# Designing a minibinder for a Microbacterium EthD domain-containing protein

Target, from an unclassified Microbacterium: MAEQKRRGLLHVQMDIAPEHEDELNTWYWQEHLPERLAVPGFLSGRRFEIVDGGPPKYLAIYDLEDVSVLDSPEYQRLINPPDPRTKEIGRMLNTNIRRVYVEIPRLEA

Starting binder: MRRRRRFILYDAKGRRVLTIDVVERDDGIEVILRKNDEEYPLRFKNREDVERFVEKMIEWFKAFGGTVEEEEEER

This is the structural model for those sequences.
């Protein structure tokens, strides 16, 4: 019996003191996002800032081939252990919320 | 015309995972990551930071059995 793969979503929200926002954004673009895009099965990565609804200010969304990508050796090496720069940024965050979702399949007619 | 260096990263199964373009312009150096149909332009303060970034990405990728193809285009 074949098992169908469902697309995954990695959803990360962050907030930080205003005087550190430039450092967060620079690190995210130059280090954090490129590292994830280099993982097989990370399909895309986009960052947003909030315009309505209140904090956290920053959102990152990664489309995943499926959620098992997060158990891959490539991904696990990035997070276990995080590099020193990632740890430094992490200590600066006021909010760091991580969620993993699977796509709800369309209903067939 | 500008000088472009392209690094194409293939995983151990031969799939193209990521492309890194380093584009030298009169007003600086731009790095563009490409994956699927998406482009991710990045800015760095100087050439040294760009070279460090590229070296780190290549080293990381090769650690998992990936390969890197390098291309260069001028003018």
């Amino acid at each position: 019996m074949a098992e169908q793969k469902r697309r995954g979503l990695l959803h990360v929200q962050m907030d930080i003191a205003p005087e550190h926002e430039d450092e967060l954004n620079t690190w995210y673009w130059q280090e954090h996002l490129p590292e994830r895009l280099a993982v097989p099965g990370f399909l895309s990565g986009r960052r947003f800032e909030i315009v309505d609804g209140g904090p956290p200010k920053y959102l990152a969304i990664y489309d995943l081939e499926d959620v098992s990508v997060l158990d891959s050796p490539e991904y696990q090496r990035l997070i276990n252990p995080p590099d020193p720069r990632t740890k430094e940024i992490g200590r600066m965050l006021n909010t760091n919320i991580r969620r993993v979702y699977v796509e709800i399949p369309r209903l067939e007619a | 015309m500008r000088r472009r260096r392209r690094f194409i990263l293939y995983d151990a199964k031969g799939r193209r995972v990521l492309t890194i373009d380093v584009v030298e312009r009169d007003d600086g150096i731009e790095v563009i990551l490409r994956k699927n149909d998406e482009e991710y332009p990045l800015r760095f303060k100087n050439r040294e930071d760009v070279e460090r970034f590229v070296e780190k990405m290549i080293e990381w990728f090769k650690a998992f059995g990936g390969t890197v193809e390098e291309e260069e285009e001028e003018r």

The structures and binding effects here are a model's predictions, presumably reasonable but never measured.

## Round 1

What do the binder mutations V17→K, L18→S and K35→R do together? Predicted affinity decreases sharply, so the starting design remains the reference. Binder V17 and L18 cover target A38, with V17 also reaching P40, and their polar replacements lose these contacts. R35 keeps the lysine's hydrogen bonds to the target backbone at L37 and F42, but not V39. Uncovering a nonpolar patch may contribute, though no mutation is isolated.

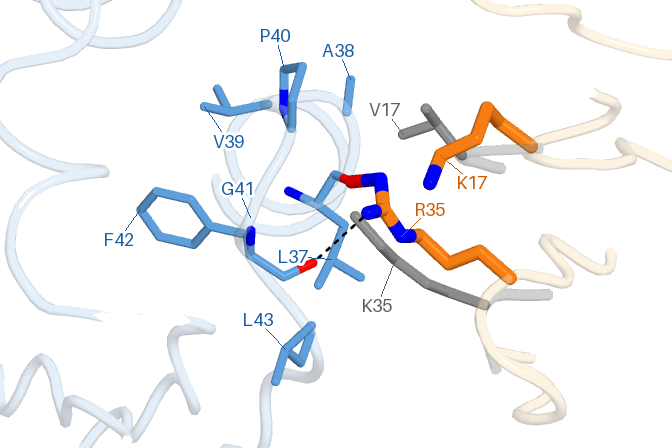
Binder K35→R and V17→K near target L37 through L43, with old side chains gray, new ones orange and target residues blue. Only one of the repeated predictions is pictured each time, with dashes for its possible hydrogen bonds; a bond that most other predictions lack is treated as absent in the text.

## Round 2

How does the binder fare with L33→F, N36→I and F64→L? It ranks far worse, and the reference stays. Originally, binder L33 touches target P34, N36 hydrogen-bonds to the backbone of target L43, and F64 lies against target P73, E74 and R77. The model cannot place the mutant reliably, leaving no new contacts to interpret.

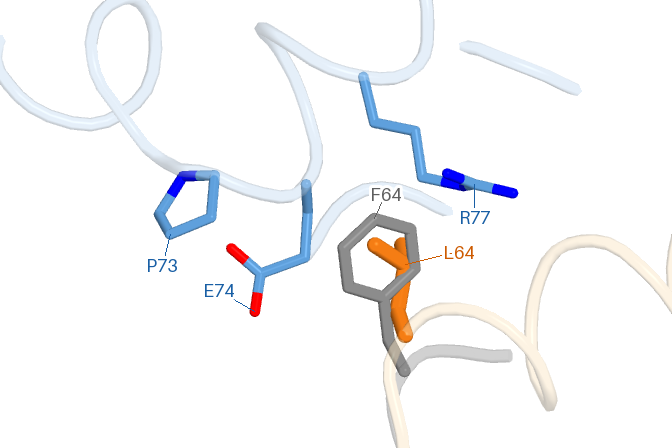
Binder F64→L with target P73, E74 and R77.

## Round 3

What happens with K56→R in the binder's helix? Predicted affinity is essentially unchanged, so lysine stays. Lysine forms salt bridges with target E31, E35 and D83, while arginine keeps only E35. A positive charge near E35 may be sufficient.

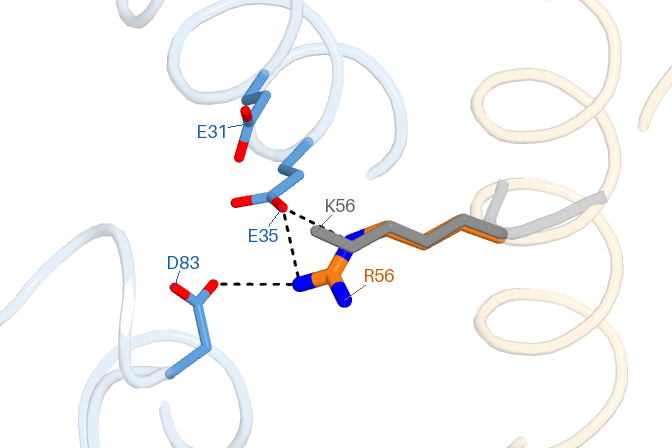
Binder K56→R with target E31, E35 and D83.

## Round 4

What does K35→L do in the binder's third strand? It is predicted to diminish binding and is dropped. Leucine touches target L37 and L43 but cannot make lysine's hydrogen bonds to the backbone of L37, V39 and F42. Those backbone oxygens probably favor a donor over extra nonpolar contact.

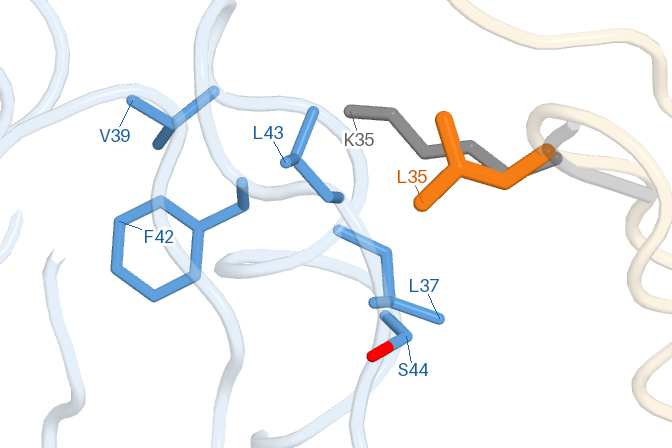
Binder K35→L with target L37, V39, F42, L43 and S44.

## Round 5

How do L42→F, K56→R and F64→L combine? The modelled interaction gets weaker, so none is kept. Binder F42 adds target P34 to its W29 contact, R56 again pairs only with target E35, and L64 loses target P73. Since K56→R alone is neutral, the cost more likely involves the other mutations.

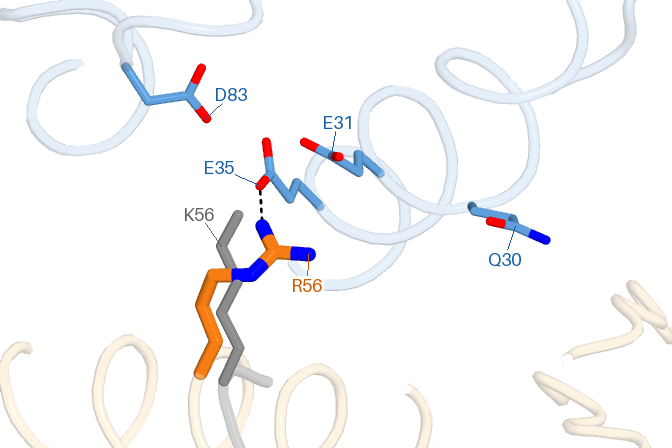
Binder K56→R with target Q30, E31, E35 and D83.

## Round 6

What about R15→M in a binder loop? The ranking hardly moves, and the reference stands. Arginine only grazes target P40 and E65, and methionine finds no lasting partner, suggesting that this position contributes little.

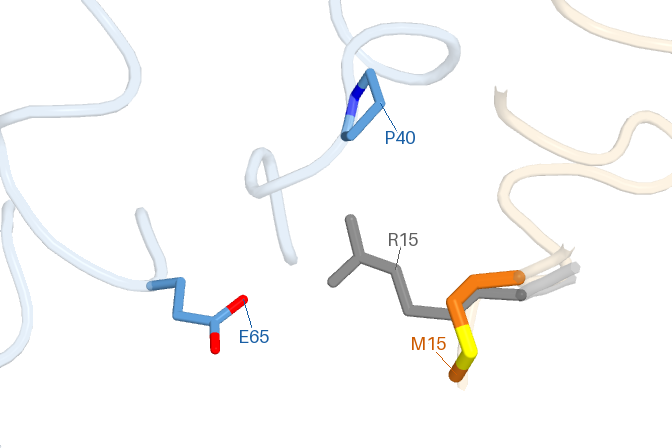
Binder R15→M with target P40 and E65.

## Round 7

What follows from L33→E in the binder's third strand? By the model, the design is much less likely to bind, and leucine stays. Glutamate still touches target P34, but binder M57 loses that proline and binder L42 shifts to it from target W29. A charge in this nonpolar cluster is probably costly to bury.

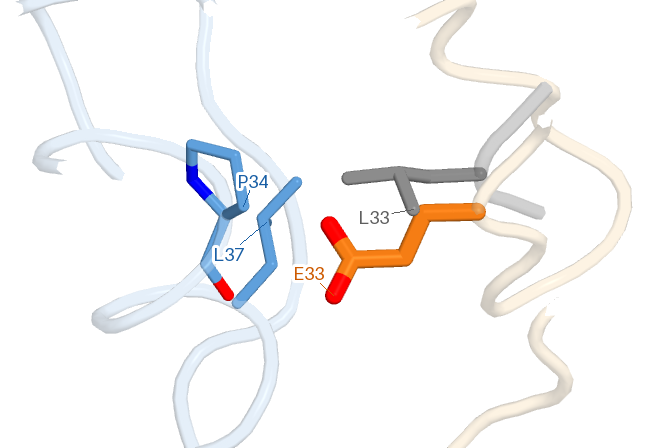
Binder L33→E with target P34 and L37.

## Round 8

Where do V17→A, F44→Y and F64→T take the binder? Predicted affinity decreases, and the set is discarded. Binder Y44 gains a hydrogen bond to the backbone of target Q30. However, the smaller A17 loses target P40 and only brushes A38, while T64 loses target P73. Reduced nonpolar coverage may outweigh the new bond.

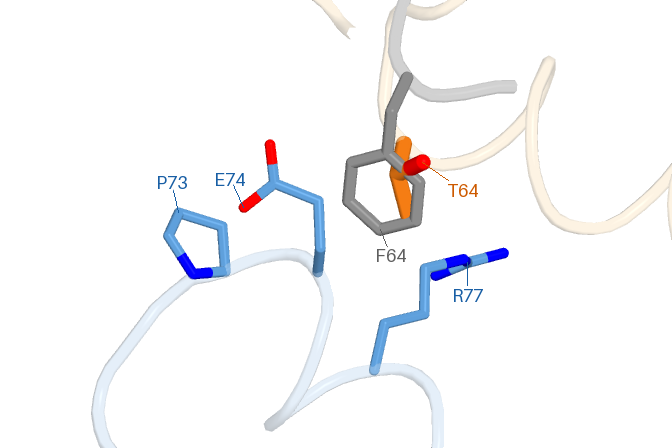
Binder F64→T with target P73, E74 and R77.

## Round 9

What is the effect of W60→Y in the binder's helix? It is predicted to boost binding, and this design becomes the reference. Tyrosine retains tryptophan's contacts with target A38, E74 and L78, gives up V39, and adds a hydrogen bond to the E74 backbone. Its ring and hydroxyl seem well matched to a nonpolar patch bordered by backbone.

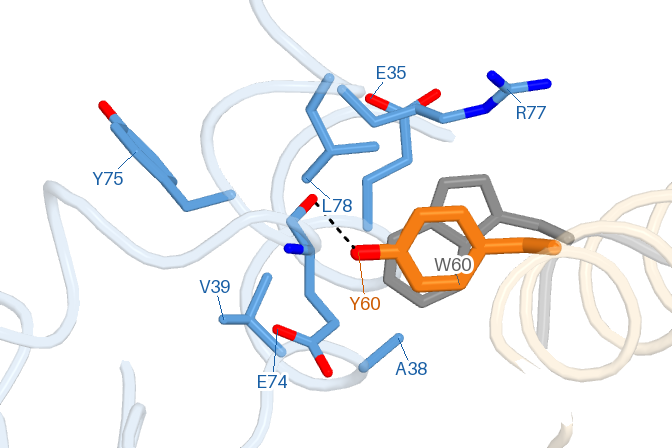
Binder W60→Y with nearby target residues, including A38, V39, E74 and L78.

## Round 10

With Y60 in place, what do K35→I, N36→D and F44→Y do? The modelled interaction gets much weaker, so all are dropped. Binder I35 still touches target L37 but loses the backbone hydrogen bonds, and D36 loses the bond to target L43. Binder V17 and L18 also lose contact with target A38. Y44 again bonds to target Q30, but the missing donors probably matter more, consistent with round 4.

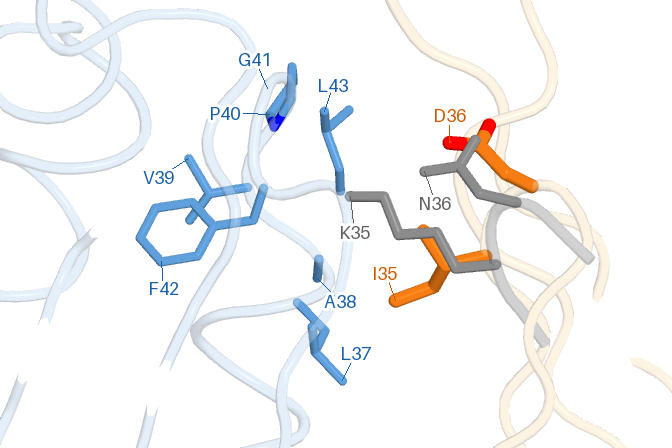
Binder K35→I and N36→D near target L37 through L43.

## Round 11

How does the reference respond to F44→Y, K45→P and F64→I? Predicted affinity increases, and all three are carried forward. Binder Y44 adds its hydrogen bond to the target Q30 backbone, and P45 grazes Q30, where lysine had no lasting contact. I64 trades target P73 and R77 for P40 while keeping E74, and binder D11 and A63 gain target P40 and R77, respectively. Better coverage of P40 may help, but no single mutation can be credited.

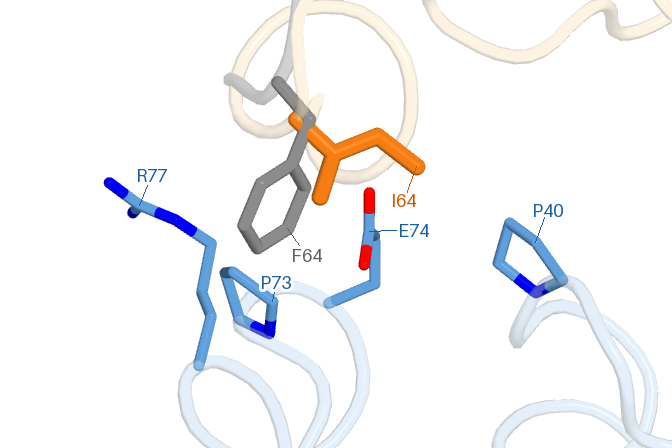
Binder F64→I with target P40, P73, E74 and R77.

## Round 12

What comes of L18→M, R43→K and N46→T? Predicted binding holds about level, and the reference is retained. Binder M18 covers target A38 as leucine does, and position 46 stays clear of the target. Position 43 bonds to target Q30 through its own backbone, which presumably explains why lysine serves too.

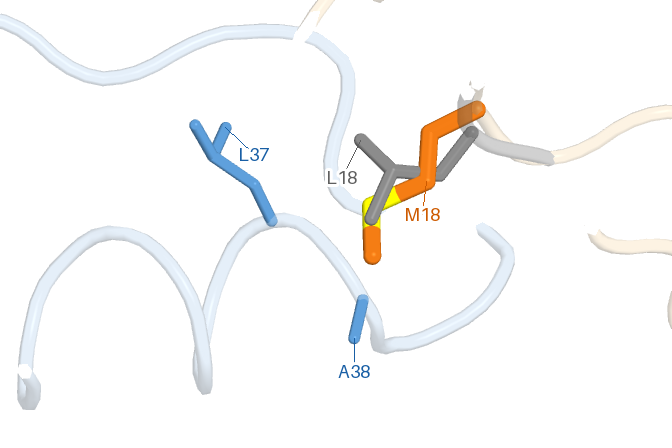
Binder L18→M with target L37 and A38.

## Round 13

What if the binder takes L33→I, L42→F and Y60→H? It ranks much worse, and none is adopted. Binder I33 keeps target P34, while F42 spreads from P34 onto target W29, L33 and L37. H60 keeps the bond to target E74 but leaves A38 for contacts with E74, R77 and L78. Binder K35 and Y40 lose nonpolar contacts with target L37 and L33, respectively, so the bulkier F42 may be crowding its neighbors.

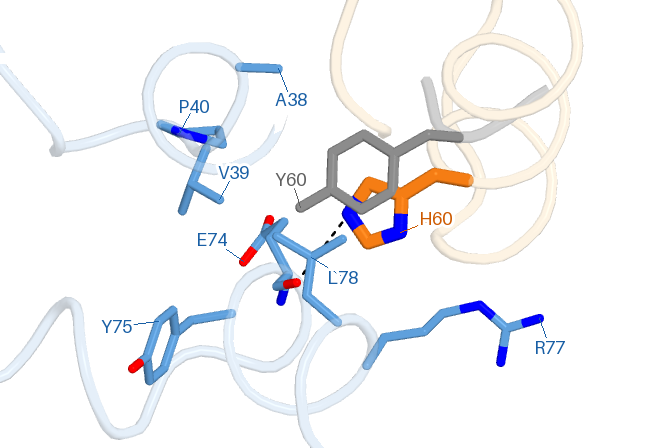
Binder Y60→H with nearby target residues, including A38, E74, R77 and L78.

## Round 14

How do L42→M, M57→A and I64→L play out? The binder is far less likely to bind, by the model, and the reference stays. Beforehand, binder L42 and M57 meet target P34, M57 also covers A38, and I64 touches target P40 and E74. The mutant has no dependable modelled placement, so contacts cannot explain the result, although alanine would offer much less nonpolar surface than methionine.

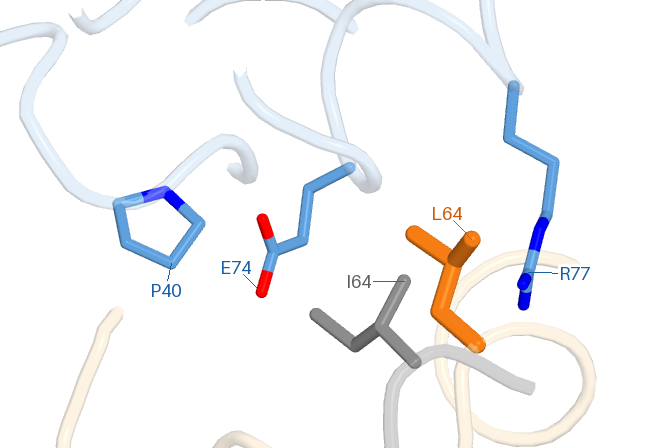
Binder I64→L with target P40, E74 and R77.

## Round 15

What do Y40→V, M57→H and Y60→K bring? Together they are predicted to diminish binding greatly and are set aside. Binder V40 loses tyrosine's hydrogen bond to the target G45 backbone and its contact with L37. H57 leaves target A38 and bonds to the Q30 backbone, while binder R43 and Y44 lose their bonds to Q30. K60 abandons target A38 and E74 for salt bridges with E35 and D83. These new polar links apparently cannot replace what is lost.

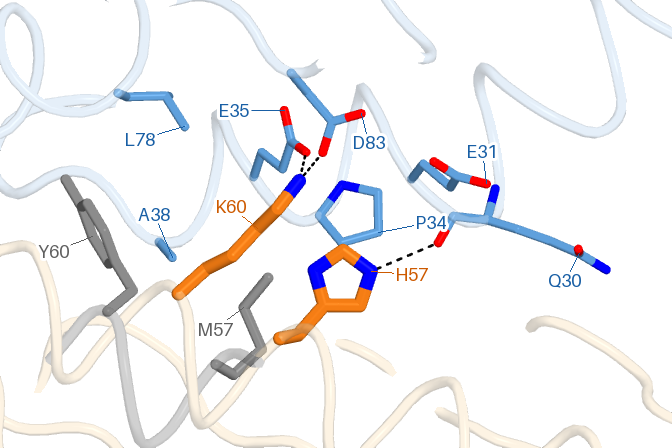
Binder Y60→K and M57→H with nearby target residues, including Q30, E35, A38 and D83.

## Round 16

What does A63→E change in the binder's helix? Predicted affinity stays much the same, so alanine remains. Alanine rests against target R77, whereas glutamate only skims it. Despite their opposite charges, no salt bridge appears.

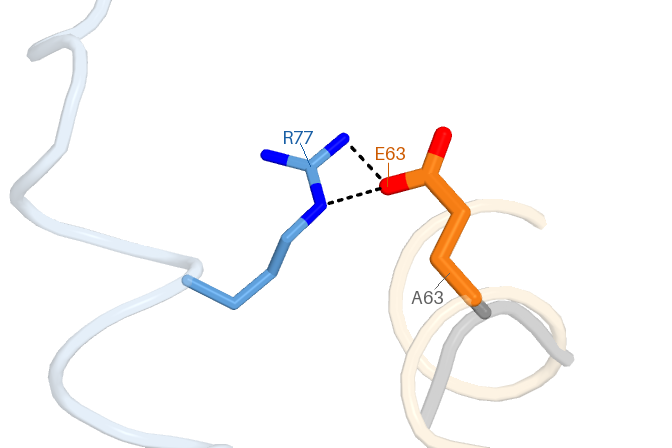
Binder A63→E with target R77.

## Round 17

How does F61→H affect the binder? Predicted affinity decreases steeply, and phenylalanine stays. Phenylalanine sits against target A38, but histidine scarcely reaches it, and binder Y60 loses A38 too. The smaller, more polar ring probably covers this nonpolar spot poorly.

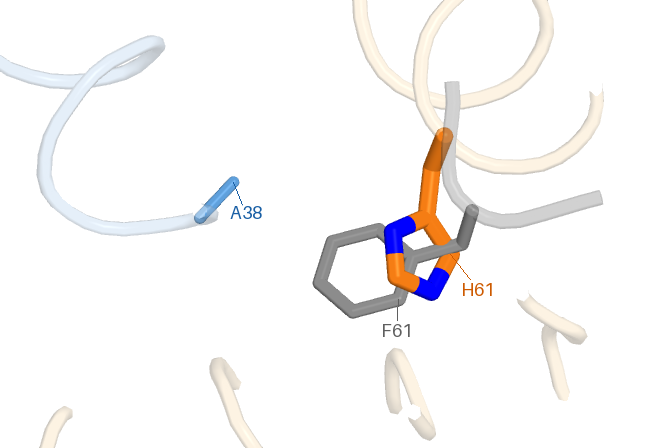
Binder F61→H with target A38.

## What the predictions favor

The best design is the reference from round 11, carrying F44→Y, K45→P, W60→Y and F64→I. It ranks far better than the start, and its interface is modelled with confidence.

Final binder: MRRRRRFILYDAKGRRVLTIDVVERDDGIEVILRKNDEEYPLRYPNREDVERFVEKMIEYFKAIGGTVEEEEEER

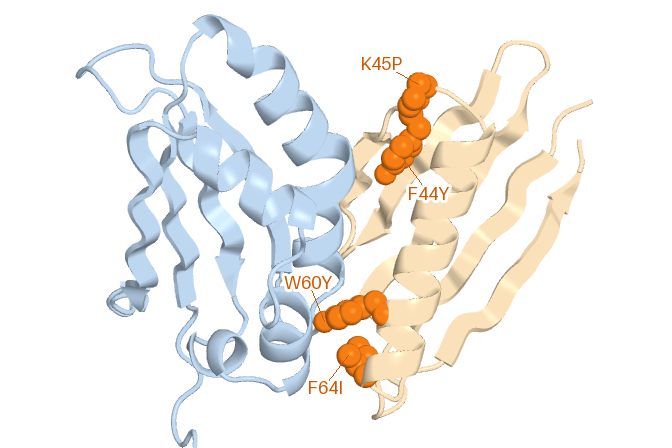
The final complex, with the target pale blue, the binder pale orange and side chains that differ from the start as orange spheres.

The predictions favor nonpolar cover over target P34, A38 and P40. Binder L33, L42, F53 and M57 surround P34, while L18, M57, F61 and the ring of Y60 meet A38. Binder V17 and I64 lie against P40.

Around this core, the model favors hydrogen bonds to the target's backbone. Binder K35 serves target L37, V39 and F42, and binder N36 serves L43. Tyrosines at binder positions 40, 44 and 60 reach target G45, Q30 and E74, respectively. Lysine or arginine at binder 56 pairs with target E35, while binder positions 15 and 63 tolerate the changes tried.

The clearest things to avoid, by these predictions, are a negative charge at binder 33, a nonpolar side chain at 35 and histidine at 61. Designs with phenylalanine at binder 42 or leucine at 64 also rank worse, though those mutations are only tried alongside others.